# Reading a nanobody interface with a Microbacterium monooxygenase

The starting design is a 124-residue nanobody (VHH), modelled with all three CDR loops against an antibiotic biosynthesis monooxygenase from Microbacterium.

Target sequence, possibly one domain of the protein: MSELTGVGRFTFKDGQVEEFKRLSERCMQIVREQDTGTLQYDIFVSDDQSEAVVIERYRDSKAHTEHLEHIGPDLLNAVIATTATVEGWTLGNPTEEVRQKLADTEVRLLPTFLSLNGDA

Starting nanobody: QVQLQESGGGLVQAGGSLKLSCTASGLELEGFPLGWFRQIARKKREFVASINRRGGRTNYLDSVKGRFIISRDDAKNTLYLQMNSLKPEDTAVYYCAAQNGLGIYSNPEFYEYWGQGTQVTVSS

Numbering is sequential along each chain and follows no antibody scheme. Pro33 in CDR1 and Arg53 in CDR2 meet the target's Glu106, with Arg53 forming a salt bridge. In CDR3, Leu102 lies across the target's Val86 strand, Tyr105 follows its Asp104–Glu106 stretch, and Phe110 rests against its helical residues Pro73, Leu76 and Asn77.

All structures and binding outcomes here are computer predictions, not measurements. Each variant mutates the current lead, initially the starting design, and is compared with it.

## G101A/L102A/I104E/F110I

What is the predicted impact of these CDR3 mutations on binding?

Result: Predicted binding strength falls sharply, and the starting design remains the lead.

The variant cannot be placed reliably, so its contacts are unknown. Leu102 and Phe110 supplied hydrophobic contact that smaller side chains may not replace, and Glu104 would bring negative charge near the target's Asp104. Any of the mutations could contribute.

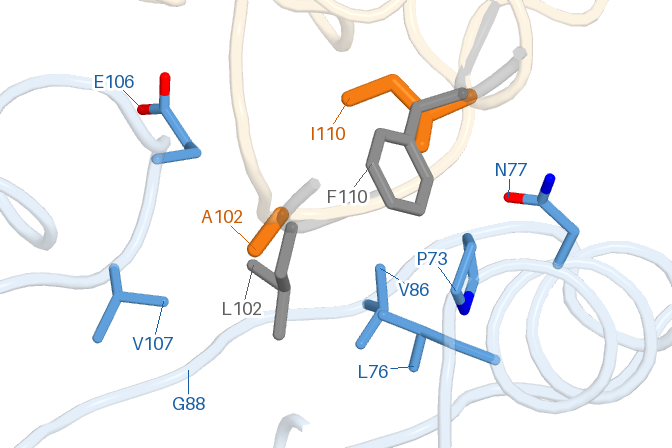
L102A and F110I, overlaid on the earlier pose, with old side chains in gray, new ones in orange and target residues, including Leu76, Val86 and Glu106, in blue. In every panel, a dashed line is a polar contact in that particular model; the text follows the consensus of the predictions, so the two can differ.

## N52F/R53S/I104P/F110Y

Is this variant predicted to be a stronger binder?

Result: Yes, it is modelled as stronger and becomes the current lead.

The pose shifts. In CDR2, Phe52 covers the target's Thr105 and Glu106, where asparagine made little contact. Ser53 gives up the salt bridge but still hydrogen-bonds to that glutamate. In CDR3, Pro104 meets the target's Thr105, Tyr110 stays against its Pro73 and Leu76, and Asn100 gains contact with its Ile80. Added packing may outweigh the lost interactions, though no single mutation can be credited.

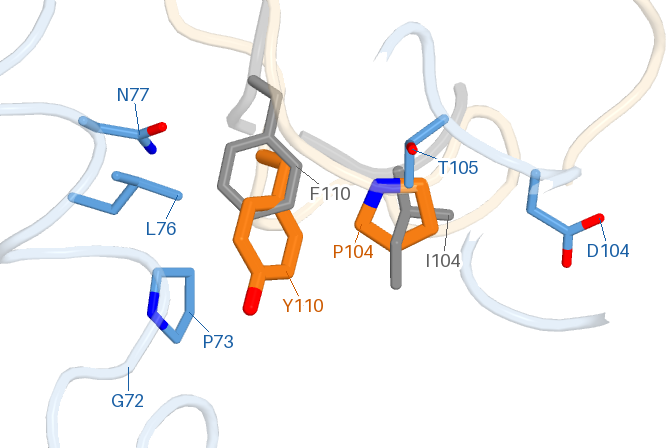
F110Y and I104P beside target residues Pro73, Leu76 and Thr105.

## E112L

Is any binding benefit expected from this CDR3 mutation?

Result: Yes, a large predicted benefit, and the variant takes over as lead.

Glu112 began with a salt bridge to the target's Lys13, but in the shifted pose it only grazes the target's Asn77. Leucine settles against that asparagine and the neighboring Ile80. This mutation stands alone, so the gain is its own, probably from replacing an idle charge with a side chain that covers hydrophobic helix surface.

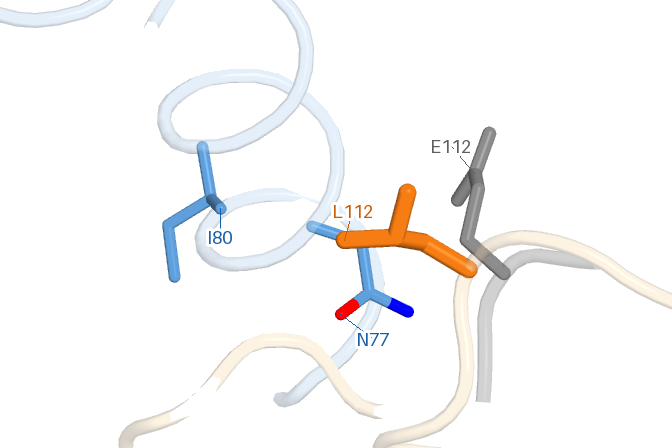
E112L beside target residues Asn77 and Ile80.

## S53R/N100L/P104S

Is predicted binding tighter or looser after these mutations?

Result: Much looser in the model, so the lead stands.

Arg53 restores the salt bridge to the target's Glu106, while Ser104, like the proline in this lead, makes little contact. Leu100 still touches the target's Ile80 but loses asparagine's hydrogen bond to its Asn77. Leu112 also loses the target's Ile80, which may cost more than the salt bridge returns.

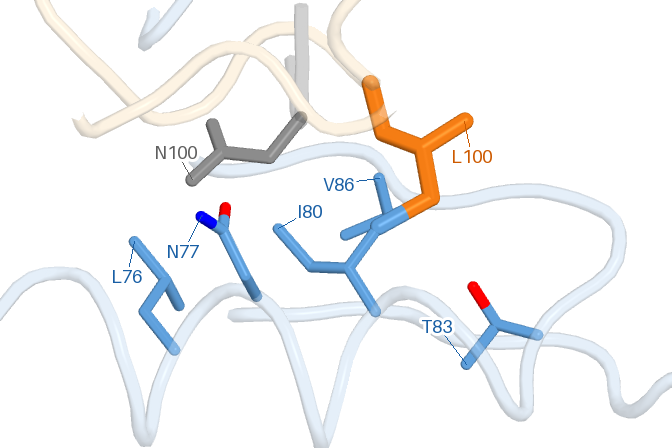
N100L among target residues Leu76, Asn77, Ile80 and Val86.

## R54K

How does this CDR2 mutation affect predicted binding strength?

Result: Predicted strength is essentially unaffected, and Arg54 stays.

Arginine hydrogen-bonds with the target's Glu106 but sits near its like-charged Arg108. Lysine only brushes the target. Losing the bonds may be offset by easing the repulsion.

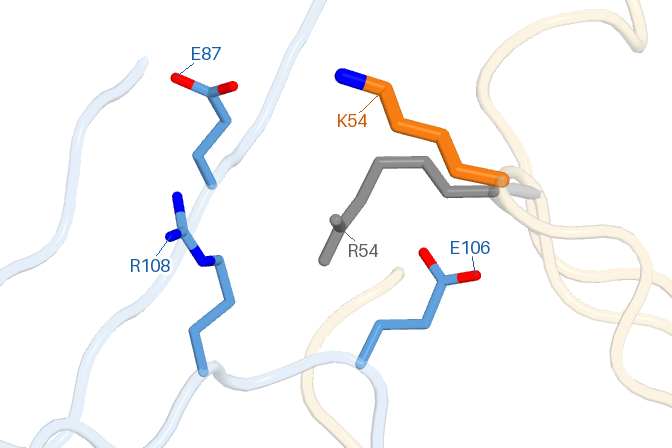
R54K near target residues Glu87, Glu106 and Arg108.

## F52Y/G101F/G103R/Y113L

Does this variant bind more strongly in the model?

Result: No, it is predicted to be far weaker and is set aside.

No dependable pose emerges. Gly101 and Gly103 lie beside the target's Asp104–Glu106 stretch, where large side chains might crowd the interface or reshape CDR3. Leu113 cannot reproduce tyrosine's hydrogen bond to the target's Lys13, and Tyr52 adds a hydroxyl to a packing ring. These effects cannot be separated.

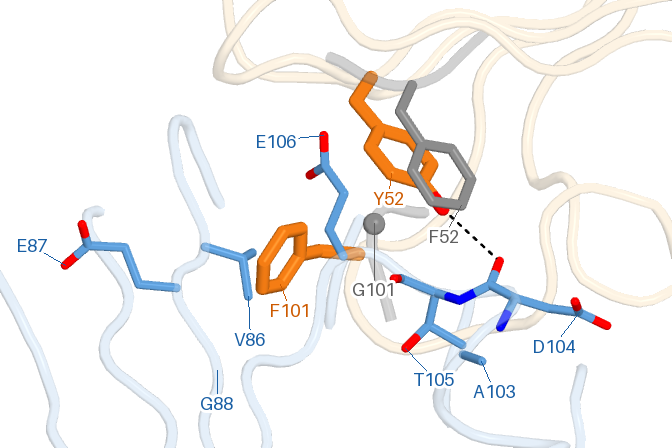
F52Y and G101F with target residues Val86, Thr105 and Glu106.

## G31N/F32Y/N100S

Do these mutations offer any predicted binding benefit?

Result: Yes, a predicted benefit, and all three are carried forward.

In CDR1, Asn31 and Tyr32 now lightly touch the target around Ala84. Ser100 loses the hydrogen bond to the target's Asn77 but keeps contact with its Ile80. Meanwhile, Gly101 gains a main-chain hydrogen bond with the target's Glu106, and Leu112 reaches its Ala81. The smaller serine may let CDR3 settle closer, although the CDR1 mutations could also contribute.

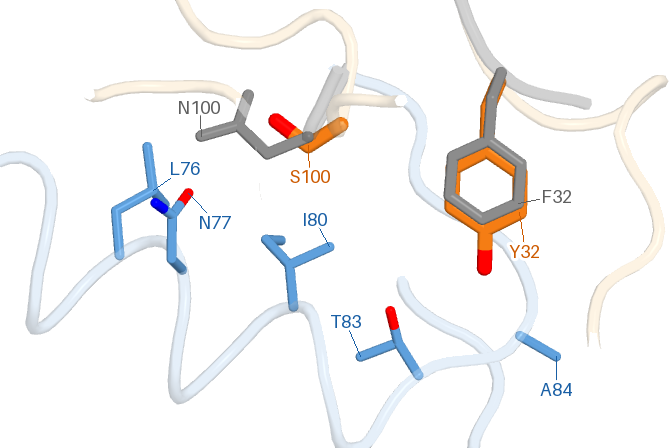
N100S and F32Y near target residues Asn77, Ile80, Thr83 and Ala84.

## Y32N/S53P/G101L

Should binding be tighter or looser with these mutations?

Result: It is predicted to be much looser, and the lead is kept.

Asn32 slips out of contact. Pro53, lacking both a hydroxyl and a backbone NH, touches the target's Glu106 without serine's hydrogen bonds. Leu101 meets the target's Val86 but loses glycine's main-chain bond. Pro33 and Arg54 also lose interactions with the target's Glu106, suggesting that new packing poorly replaces the network around it.

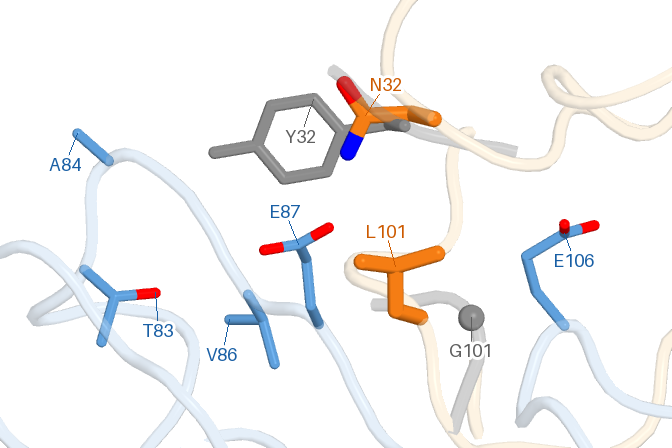
G101L and Y32N near target residues Ala84, Val86 and Glu106.

## F52Y/S53T/S100K/L112F

What impact are these mutations expected to have on binding?

Result: Predicted strength drops steeply, leaving the lead in place.

Tyr52 trades phenylalanine's packing for a hydrogen bond to the target's Ala103 backbone. Thr53 preserves serine's bonds, and Lys100 still touches the target's Ile80. Phe112, however, loses most of leucine's helix contact, and Tyr113 loses the target's Lys13. Shape at position 112 may matter as much as hydrophobicity.

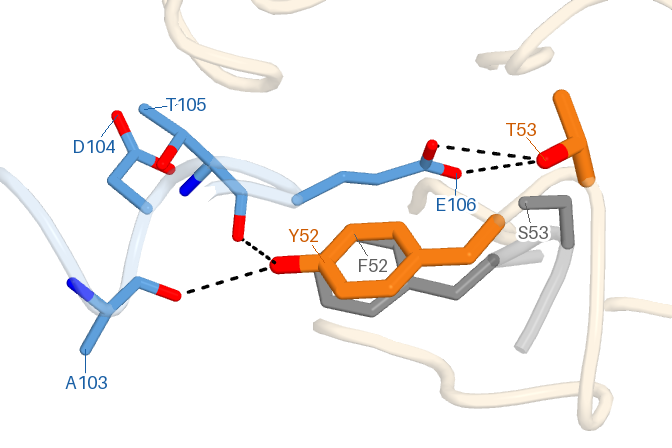
F52Y and S53T beside the target's Ala103–Glu106 stretch.

## F52R/S100N/P104I/L112Q

Is a stronger binder predicted from these mutations?

Result: No, a far weaker one, and it is not adopted.

Arg52 forms a salt bridge with the target's Glu106, and Gln112 swaps leucine's packing for a hydrogen bond to its Asn77. Asn100 and Ile104 leave their local contacts much as before. The pose shifts, adding contacts elsewhere but breaking Gly101's main-chain bond and parting Leu102 from the target's Leu76. The new interactions apparently fail to compensate.

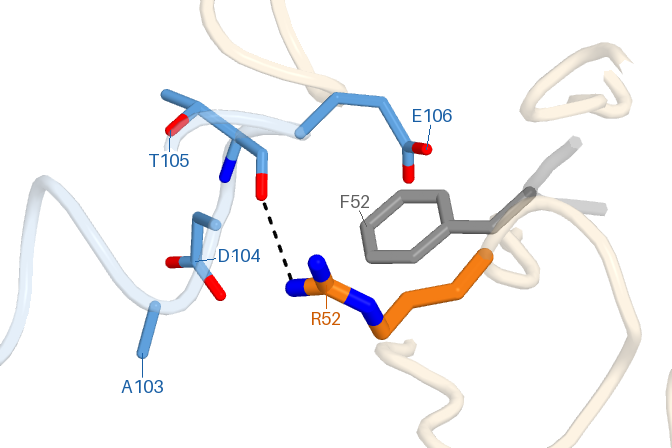
F52R beside target residues Thr105 and Glu106.

## R54Y

Is there any predicted benefit from tyrosine here?

Result: Neither benefit nor harm is predicted, so the lead keeps arginine.

Tyrosine rests against the target's Glu106 without arginine's hydrogen bonds or its like-charge contact with the target's Arg108. Together with R54K, this suggests a tolerant position that does not need a positive charge.

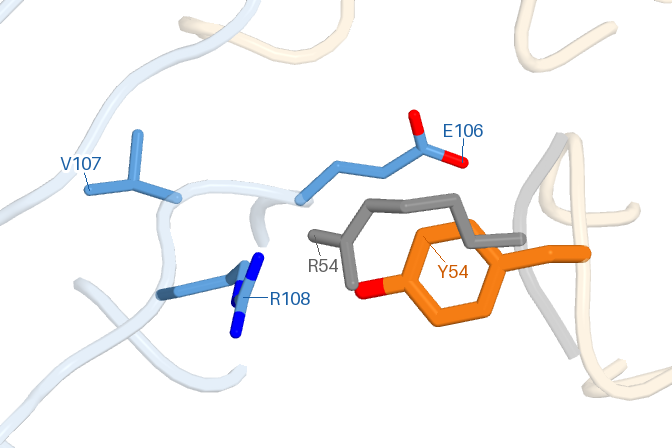
R54Y beside target residues Glu106, Val107 and Arg108.

## Y32I/S100Y/L102I

Does modelled binding tighten or loosen with these mutations?

Result: It loosens in the model, and the lead is unchanged.

Ile32 loses tyrosine's light contact. Tyr100 reaches the target's Val86 as well as its Ile80, while Ile102 keeps leucine's partners, the target's Leu76 and Val86. These contacts do not explain the decline; extra bulk or altered branching might strain CDR3.

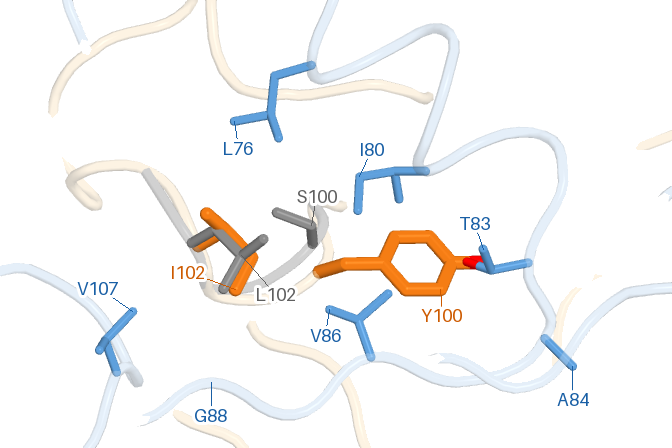
L102I and S100Y among target residues Leu76, Ile80 and Val86.

## P104S

What does this CDR3 mutation do to predicted binding strength?

Result: Predicted strength stays about the same, and proline is retained.

Both residues only skim the target's Asp104 and Thr105, so proline's rigid ring seems dispensable. The earlier S53R/N100L/P104S loss therefore probably came from the other mutations.

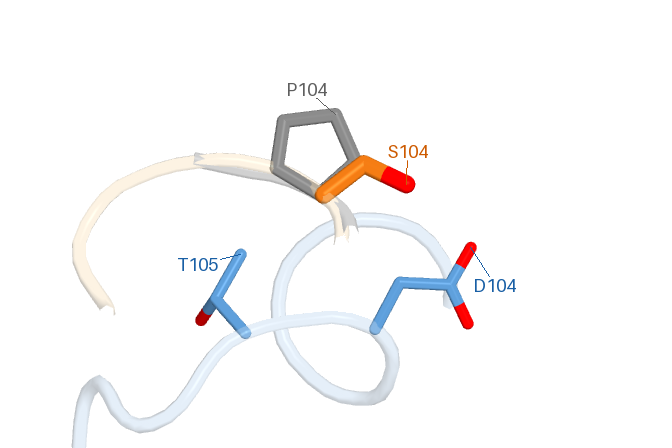
P104S beside target residues Asp104 and Thr105.

## S53R/S100N/Y105I/L112Q

Is this variant expected to bind more strongly?

Result: No, it is predicted to bind far more weakly, and the lead holds.

Arg53 regains its salt bridge, Asn100 hydrogen-bonds to the target's Ile80 backbone, and Ile105 preserves tyrosine's contacts with the target's Asp104. But Gln112 exchanges helix packing for a hydrogen bond, Leu102 loses the target's Leu76, and Tyr113 loses its bond to the target's Lys13. A loosened hold on the helix is a plausible cause.

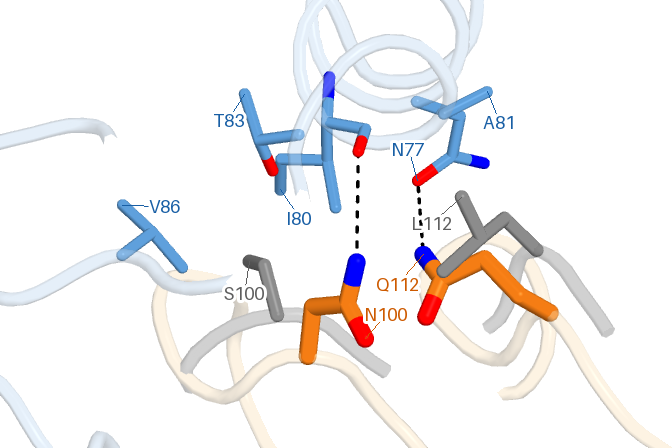
L112Q and S100N near target residues Asn77, Ile80 and Ala81.

## P33L/S53R/S100N/L112Q

Does the model show any benefit from this combination?

Result: None. It is a predicted liability and is dropped.

Leu33 keeps proline's contact with the target's Glu106. Arg53 bridges to that glutamate, while Arg54 loses its backbone bond there. Asn100 still touches the target's Ile80. Gln112 loses the target's Ala81 but this time lies against its Asn77 and Ile80, which may help explain why the decline is milder than in the previous variant.

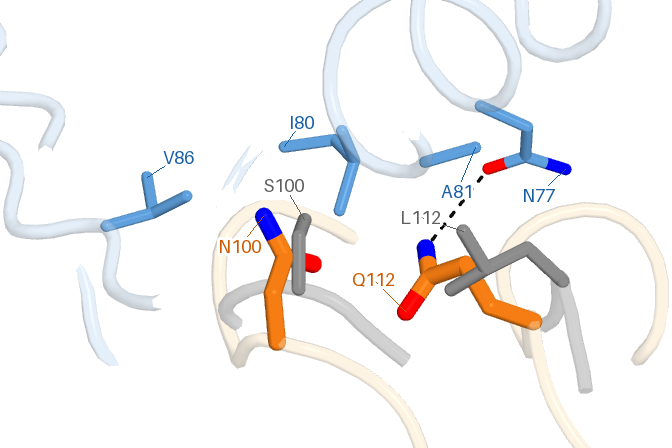
L112Q and S100N with target residues Asn77, Ile80, Ala81 and Val86.

## S53R/R54V/R57Y/L112M

Is tighter or looser binding expected here?

Result: Looser binding is predicted, so the lead carries on.

Arg53 again forms its salt bridge, and Val54 keeps a backbone bond to the target's Glu106. Tyr57 loses arginine's hydrogen bond to the target's Ala103 backbone. Met112 covers the target's Asn77 and Ile80 but misses its Ala81. Either loss could contribute.

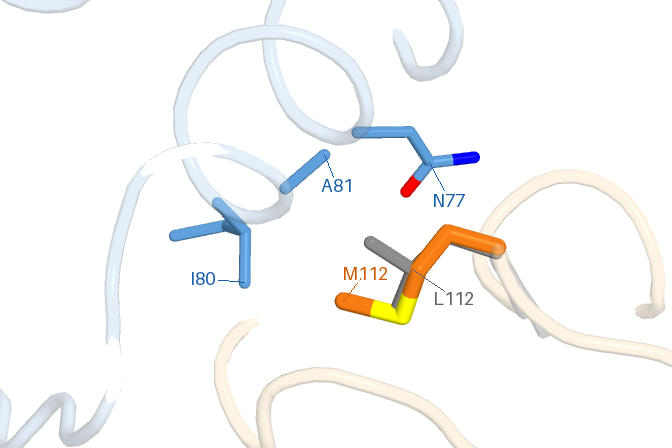
L112M beside target residues Asn77, Ile80 and Ala81.

## R57L/G101N/L112G

How is binding strength predicted to respond to these mutations?

Result: Predicted strength decreases greatly, and the lead is retained.

Leu57 leaves the interface, Asn101 loses glycine's main-chain bond to the target's Glu106, and Gly112 has no side chain to cover its Ile80 and Ala81. Leu102 gains the target's Val107, evidently too little to compensate.

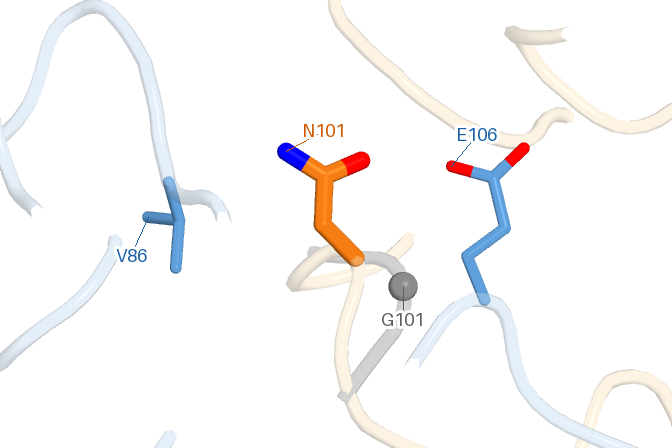
G101N near target residues Val86 and Glu106.

## What the target wants from a binder

The best design carries G31N/F32Y/N52F/R53S/N100S/I104P/F110Y/E112L. It is predicted to bind far more strongly than the start, with a confidently modelled interface.

Final nanobody: QVQLQESGGGLVQAGGSLKLSCTASGLELENYPLGWFRQIARKKREFVASIFSRGGRTNYLDSVKGRFIISRDDAKNTLYLQMNSLKPEDTAVYYCAAQSGLGPYSNPEYYLYWGQGTQVTVSS

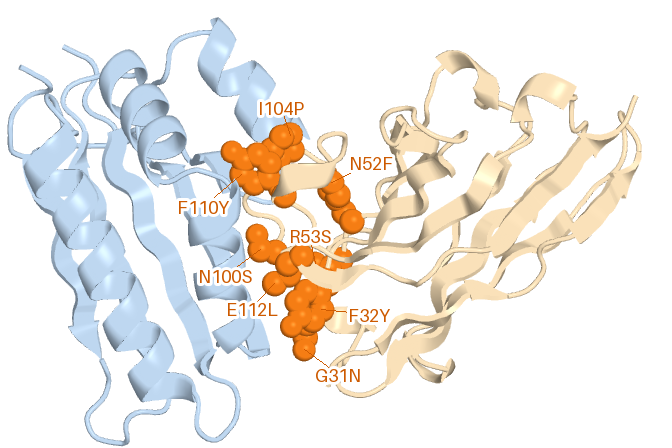
The final complex, with the target in pale blue, the binder in pale orange and side chains that differ from the start as orange spheres.

The predictions favor hydrophobic coverage of the target's Pro73–Ala81 helix. Leu112 has the clearest support, as the only mutation to improve predicted binding alone. Aromatic Tyr110, aliphatic Leu102 and small Ser100 complete that surface, with Tyr113 hydrogen-bonding to the target's Lys13 nearby.

Around the target's Ala103–Glu106 stretch, they favor close hydrogen bonding from Ser53, Gly101, Tyr105 and Arg57, alongside packing from Phe52 and Pro33. Binder positions 54 and 104 tolerate the single substitutions tried.

The predictions argue against adding a side chain at binder position 101, enlarging 100, or replacing leucine at 112 or arginine at 57. Nor did adding a salt bridge to the target's Glu106 ever yield a better variant. These cautions come from combined mutations, so each is an inference.